The starting design is a nanobody directed at a rhodanese domain-containing protein from an unclassified Pedobacter. Its three binding loops rest against a target helix and the neighboring strands and loops. Every structure and binding outcome here is a prediction, with no measurement behind it.

Target: MGEADITEIGGEELSVLMESSATLVVDVRELSELPKLNPKVIRQVPMSKFNTYLQTDIPQKNIVLLCQHGIRSVTAAEALNDKYGNTKNIYSLKGGIAKWQNYLKEVQR

Starting nanobody: EVQLVESGGGLVQAGESLRLSCAASGSLSKYSLLGWYRQPPGKQREGVAAILLRTVEHYAESVKGRFAISKANAKNTVYLQMNSLRPEDTAVYYCKVVKDDDPYWGQGTQVTVSS

This is the structural model for those sequences.
Amino acid sequence: MGEADITEIGGEELSVLMESSATLVVDVRELSELPKLNPKVIRQVPMSKFNTYLQTDIPQKNIVLLCQHGIRSVTAAEALNDKYGNTKNIYSLKGGIAKWQNYLKEVQR
Amino acid sequence: EVQLVESGGGLVQAGESLRLSCAASGSLSKYSLLGWYRQPPGKQREGVAAILLRTVEHYAESVKGRFAISKANAKNTVYLQMNSLRPEDTAVYYCKVVKDDDPYWGQGTQVTVSS
């Protein structure tokens, strides 16, 4: 069975996905990293604890991973894709918070 | 520059159907998002339907099962089929595409659904 590369999205696609209750957005940065995002909107699961998180059941159909620059989030997305395959839509935010910081500030209000 | 021209709006009775069209000036394959948005009278613009990354369809809850987004790549055109129209669907409908992370909007087309 072949696997596709992880799908990367920008802020506009993220905005569409976040309008749905079927979407979970996960910040994989460590707790000490800045800027802080709103935990009521974006769930924080640090990379250092991500393997434990993989043991849980995620009910949402769409999962968007993000980090500071969009590198760690691809690794996290790969792990989720290995677990869920075609049963979920799994994305990484291209360029991360660094590229989309002002946009992320708006969508968390 | 991306140019989008919407058409197909008009006045219809509740329960009827309309199909909106959005002709794009370039190939649809260059857009990561193709979408329809609407602005009801006195309200903010809201998302209606989108095709993400050329394949994944997304719909607002209020239109699921009634509206269908589609595209014809050969015609560089995005469609919105609107069935079982209700008065609350009355709005200016806008086409949107995203190219290189930048949004582009059409001029809008009025849809009015009378009871």
């Amino acid at each position: 069975m072949g696997e596709a590369d992880i799908t990367e999205i920008g802020g506009e696609e993220l905005s569409v996905l976040m309008e749905s209750s079927a979407t979970l957005v996960v910040d994989v940065r460590e707790l000490s990293e800045l800027p802080k995002l709103n935990p009521k909107v974006i769930r924080q699961v640090p990379m250092s604890k991500f393997n434990t998180y993989l043991q849980t059941d995620i009910p949402q159909k769409n999962i968007v991973l993000l980090c500071q620059h969009g590198i760690r989030s691809v690794t996290a997305a790969e792990a989720l894709n290995d677990k869920y395959g075609n049963t979920k839509n799994i994305y990484s935010l291209k360029g991360g918070i660094a590229k989309w910081q002002n946009y992320l500030k708006e969508v968390q209000r | 520059e991306v140019q989008l021209v919407e058409s197909g709006g008009g006045l219809v009775q509740a329960g009827e159907s309309l199909r909106l069209s959005c002709a794009a000036s370039g190939s649809l394959s260059k857009y990561s998002l193709l979408g329809w948005y609407r602005q009801p009278p006195g309200k903010q613009r809201e998302g209606v339907a989108a095709i993400l990354l050329r394949t994944v369809e997304h719909y607002a809850e209020s239109v699921k099962g009634r509206f269908a987004i589609s595209k014809a790549n050969a015609k560089n055109t995005v469609y919105l089929q609107m069935n079982s129209l209700r008065p609350e669907d009355t709005a200016v409908y806008y086409c949107k595409v995203v190219k290189d992370d930048d949004p582009y909007w059409g001029q809008g087309t009025q849809v009015t659904v009378s009871s």

Numbering runs sequentially along each chain, without an antibody scheme. In the binder's CDR1, S32 hydrogen-bonds to target E13, and L33 packs against E13 and V16. In CDR2, L52 covers target E13, V16 and L17, L53 lies on T7, I9 and Y91, and H58 meets V16 and S20. In CDR3, K96 forms a salt bridge with target E12, flanked by binder V98 and P103. Binder D101 pairs with target K99 and touches W100, but sits near the like charge of E13. Each candidate is built from the reference, the best design so far, and compared with it.

If we introduce V56I, D101P and P103I, we see far looser predicted binding. No reliable pose emerges. Binder V56 only grazes target N89 and Y91, whereas D101P removes the charge that pairs with target K99 and P103I replaces the ring resting on E12. Moving a proline may also reshape CDR3.

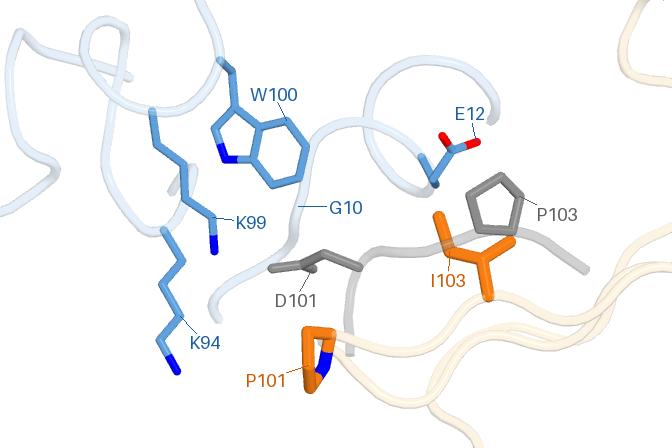
D101P and P103I near target E12, K99 and W100, with old side chains gray, new ones orange and target residues blue. Dashes in these pictures mark polar contacts in a single prediction; the text counts only contacts that most of the models share.

I'd call S32H, L33S and P103R together a heavy loser for predicted binding. The model cannot place this candidate with confidence. The mutations alter the binder's contacts with target E12, E13 and V16 at once, and serine offers little to replace leucine's nonpolar surface.

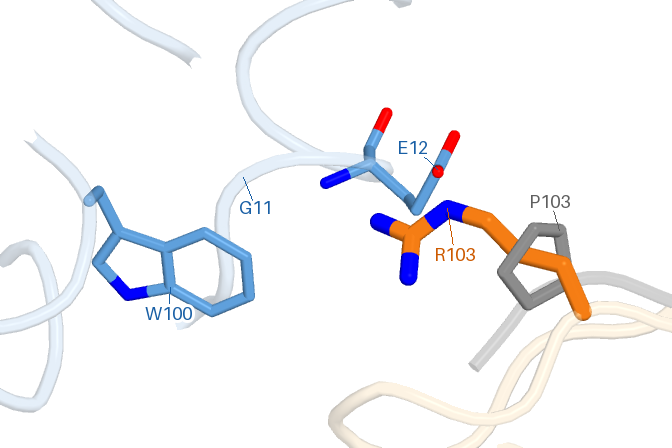
P103R, laid onto the reference pose, with target G11, E12 and W100.

With K96N and P103A included, the binder is expected to fall far short of the reference. Its pose is uncertain. Both original residues contact target E12, and neutral asparagine cannot keep the salt bridge, though the blame cannot be divided between them.

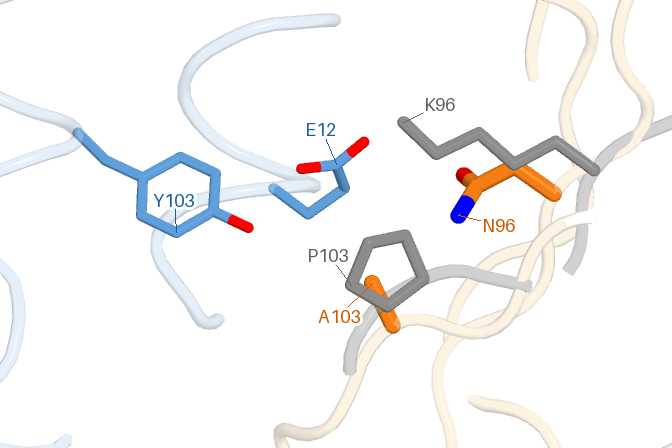
K96N and P103A with target E12 and Y103.

The K96R, D101Y candidate is computed to be much the weaker binder. Again no dependable pose appears. Arginine keeps the positive charge facing target E12 but changes its geometry, while tyrosine gives up the salt bridge to target K99. Removing the like charge near E13 is apparently not enough in this combination.

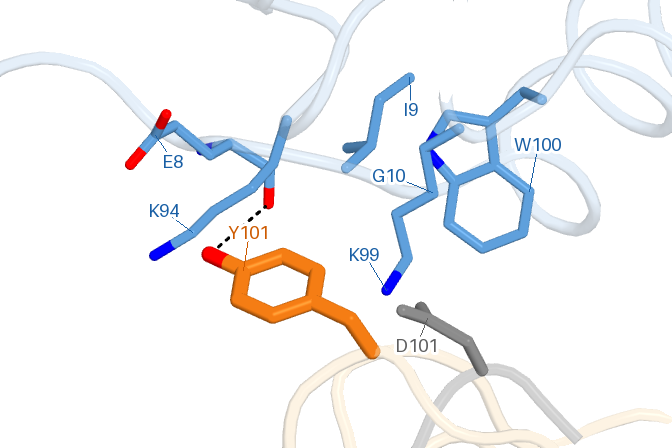
D101Y with target residues including K94, K99 and W100.

The L33M candidate is predicted to bind about as well as the reference. Methionine keeps the packing on target E13 and V16 and also reaches E12. A flexible nonpolar chain seems an adequate substitute, but the reference keeps leucine.

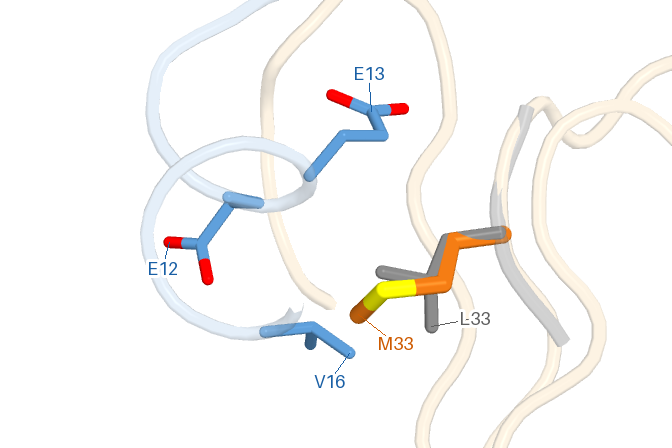
L33M with target E12, E13 and V16.

Relative to the reference, L33K with L53F is predicted to bind far worse. The complex has no well-defined arrangement. Lysine might seem suited to the target's glutamates, but it also brings charge against nonpolar V16. Phenylalanine may be too bulky beside target T7, I9 and Y91; neither mutation is isolated.

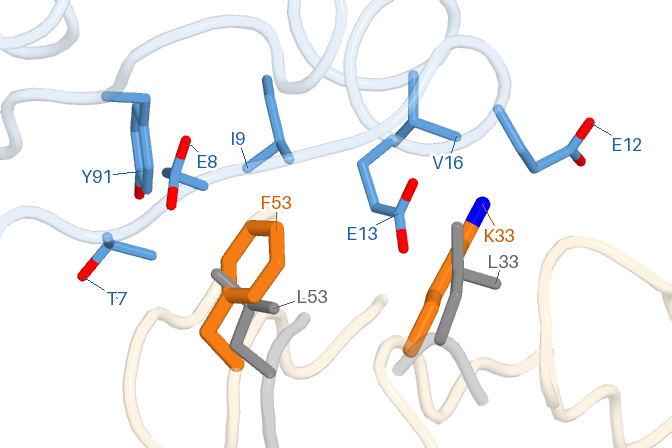
L33K and L53F with target residues including I9, E13, V16 and Y91.

Introducing T55K and K99L gives tighter predicted binding. Neither binder position, in CDR2 and CDR3 respectively, touches the target steadily before or after, so direct contacts do not explain the gain. Both mutations enter the reference.

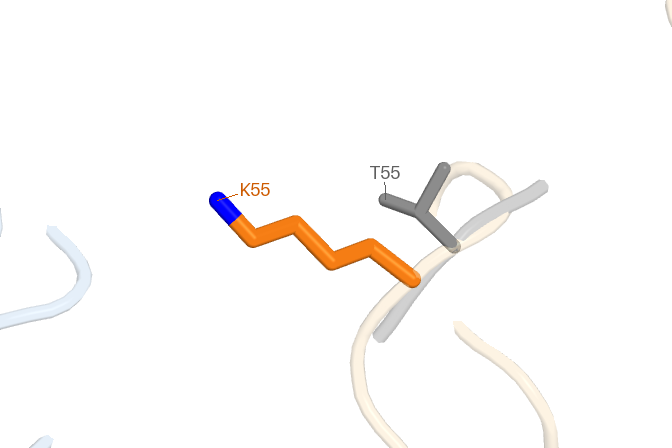
T55K, with no target residue close enough to be drawn.

I'd call H58V neutral for predicted binding. Valine holds on to target V16 but gives up histidine's contacts with E19 and S20. Elsewhere, binder L53 trades packing on target Y91 for a backbone hydrogen bond, V56 settles against N89, and L33 loses touch with E12. These shifts may cancel, and the reference stays as it is.

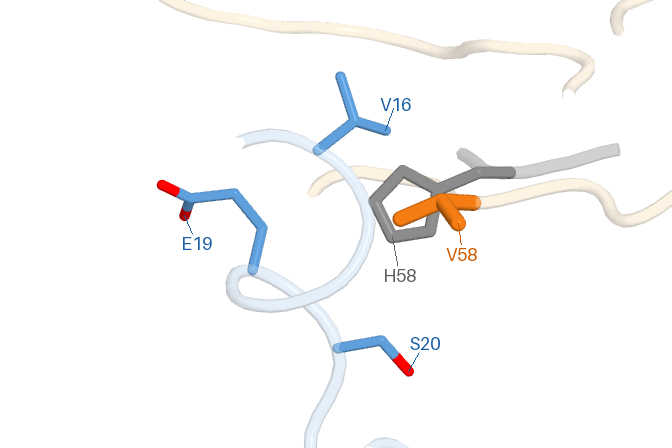
H58V with target V16, E19 and S20.

With L53K, H58V and D102V included, the binder is expected to outbind the reference. K53 still packs on target T7 and has a backbone hydrogen bond to Y91, V58 rests on V16, and V56 gains N89. Position 102 makes no lasting contact. Since H58V alone is neutral, the gain probably involves L53K or D102V, each of which makes the binder more positive toward a glutamate-rich site. All three carry forward.

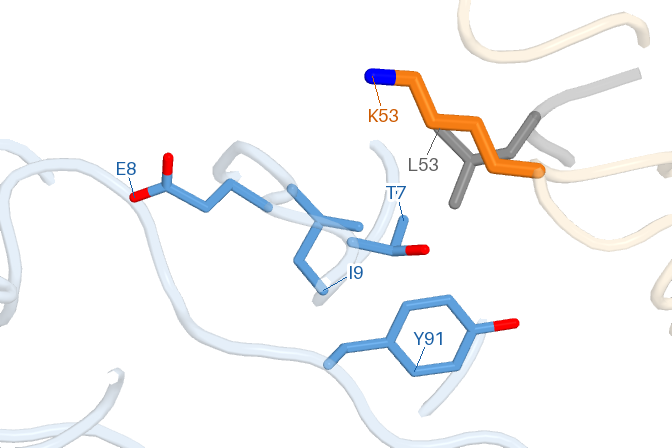
L53K with target T7, E8, I9 and Y91.

The K53Y, R54K, K96P candidate is modelled as a far weaker binder. Y53 packs on target T7 and I9 but loses the backbone bond to Y91. K54 drops arginine's packing on target N89 and Y91 and its hydrogen bond to the K88 backbone, and P96 abandons the E12 salt bridge. The pose shifts, taking binder L33 and V58 off V16. New hydrogen bonds from binder Y37 to E12 apparently do not compensate.

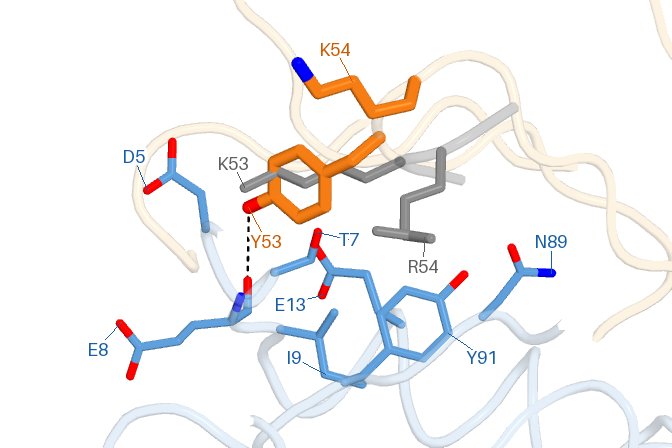
K53Y and R54K with target residues including T7, I9, N89 and Y91.

The L52V candidate is predicted to be a better binder than the reference. Valine keeps target E13 and L17 and adds V16. Neighboring binder K53 exchanges its backbone bond to Y91 for packing on I9 and Y91 and a hydrogen bond to the E8 backbone. The shorter side chain may let CDR2 seat more closely, and L52V joins the reference.

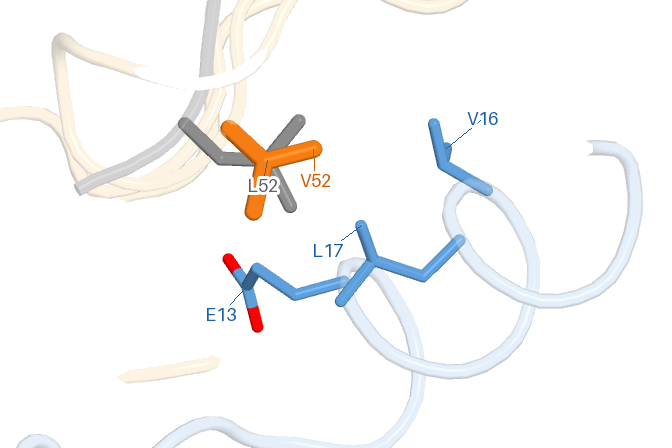
L52V with target E13, V16 and L17.

Relative to the reference, V56A is predicted to bind worse. Alanine still touches target N89 and gains a backbone hydrogen bond to Y91, which binder V52 now also reaches. However, binder K55 loses a hydrogen bond it has by now formed with N89, K53 leaves I9, and L33 leaves E12. Valine's bulk may help position its neighbors.

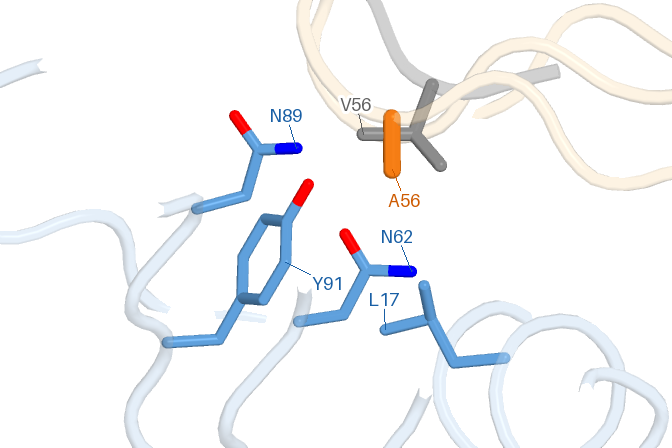
V56A with target L17, N62, N89 and Y91.

If we introduce L33E and K53S, predicted binding becomes much looser. The model finds no convincing placement. Glutamate would put negative charge beside target E12 and E13, while serine is too short to reproduce lysine's reach across T7, I9 and Y91.

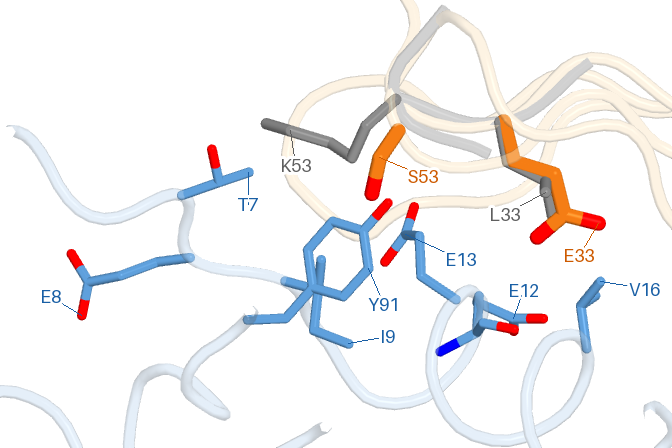
L33E and K53S, laid onto the reference pose, with target residues including I9, E12, E13 and Y91.

I'd call K53R, K96N and D101W a major loser for predicted binding. The pose is unresolved. Arginine preserves the charge at binder position 53, but the other mutations remove the partners for the salt bridges to target E12 and K99, a plausible cause of the drop.

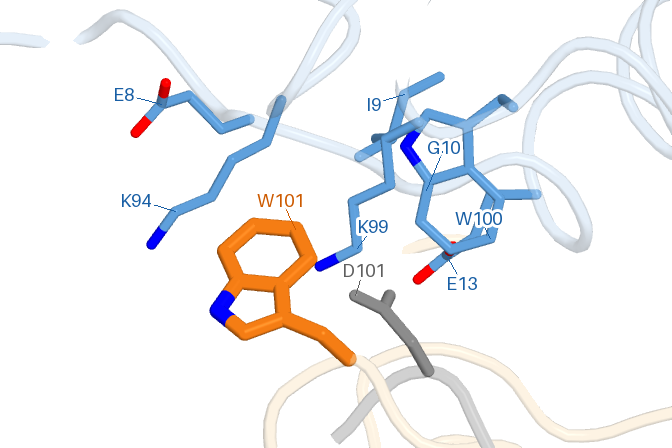
D101W with target residues including E13, K99 and W100.

With L33F included, the binder is expected to trail the reference by a wide margin. Phenylalanine packs on target E13 and V16 but loses E12, and binder V52 comes away from V16. Methionine is tolerated here in the starting design, so the rigid ring's shape is a likelier problem than its nonpolar character.

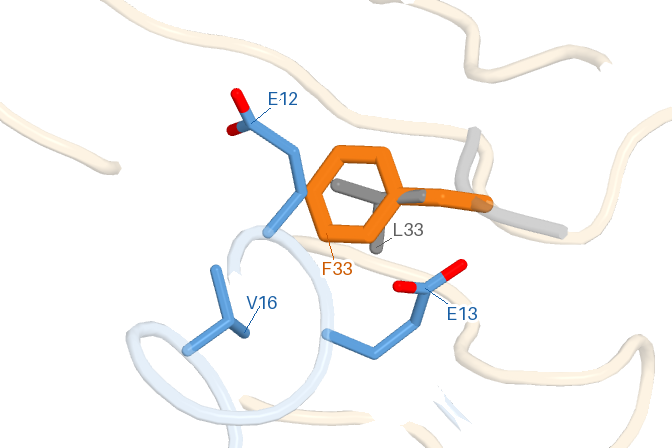
L33F with target E12, E13 and V16.

The S32R candidate is computed to be a much weaker binder. Arginine replaces serine's hydrogen bond to target E13 with packing and a salt bridge. Yet binder L33 loses E13, and K53 leaves T7 while gaining a hydrogen bond to the target D5 backbone. The long side chain appears to disturb the fit by more than the charge pair repays.

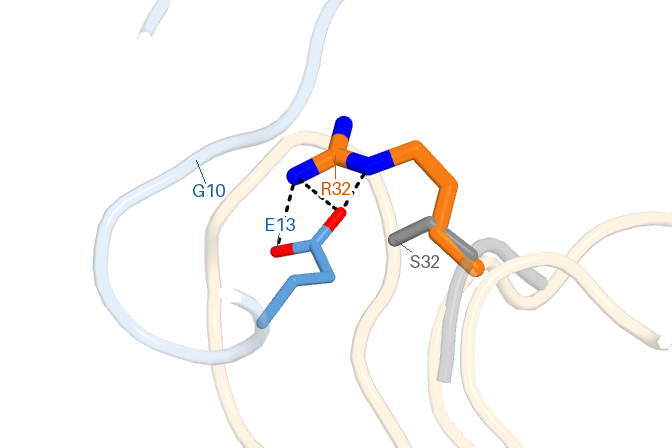
S32R with target G10 and E13.

The best design overall carries L52V, L53K, T55K, H58V, K99L and D102V. It has a confidently modelled interface and is predicted to bind far better than the start.

Final nanobody: EVQLVESGGGLVQAGESLRLSCAASGSLSKYSLLGWYRQPPGKQREGVAAIVKRKVEVYAESVKGRFAISKANAKNTVYLQMNSLRPEDTAVYYCKVVLDDVPYWGQGTQVTVSS

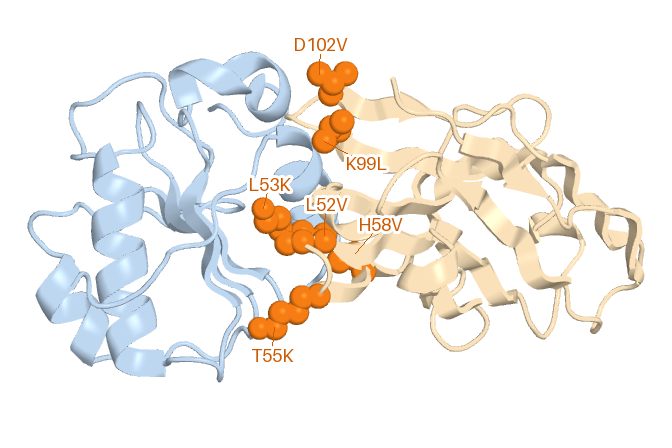
The final complex, with the target pale blue, the binder pale orange and side chains that differ from the start as orange spheres.

The predictions favor compact nonpolar side chains against the target helix around E13, V16 and L17: leucine at binder position 33, where methionine is tolerated, and valine at 52, with valine or histidine at 58. Small, polar S32 suits target E13. Along target T7, I9, N89 and Y91, the favored arrangement has long lysines at binder positions 53 and 55, supported by valine at 56. In CDR3, it keeps K96, V98 and P103 around target E12, and D101 against target K99 and W100, although the evidence for retaining K96, D101 and P103 comes only from combined mutations. The predictions argue against an aromatic ring at 33, arginine at 32, alanine at 56, and combinations that put charge at 33 or sacrifice the CDR3 salt bridges.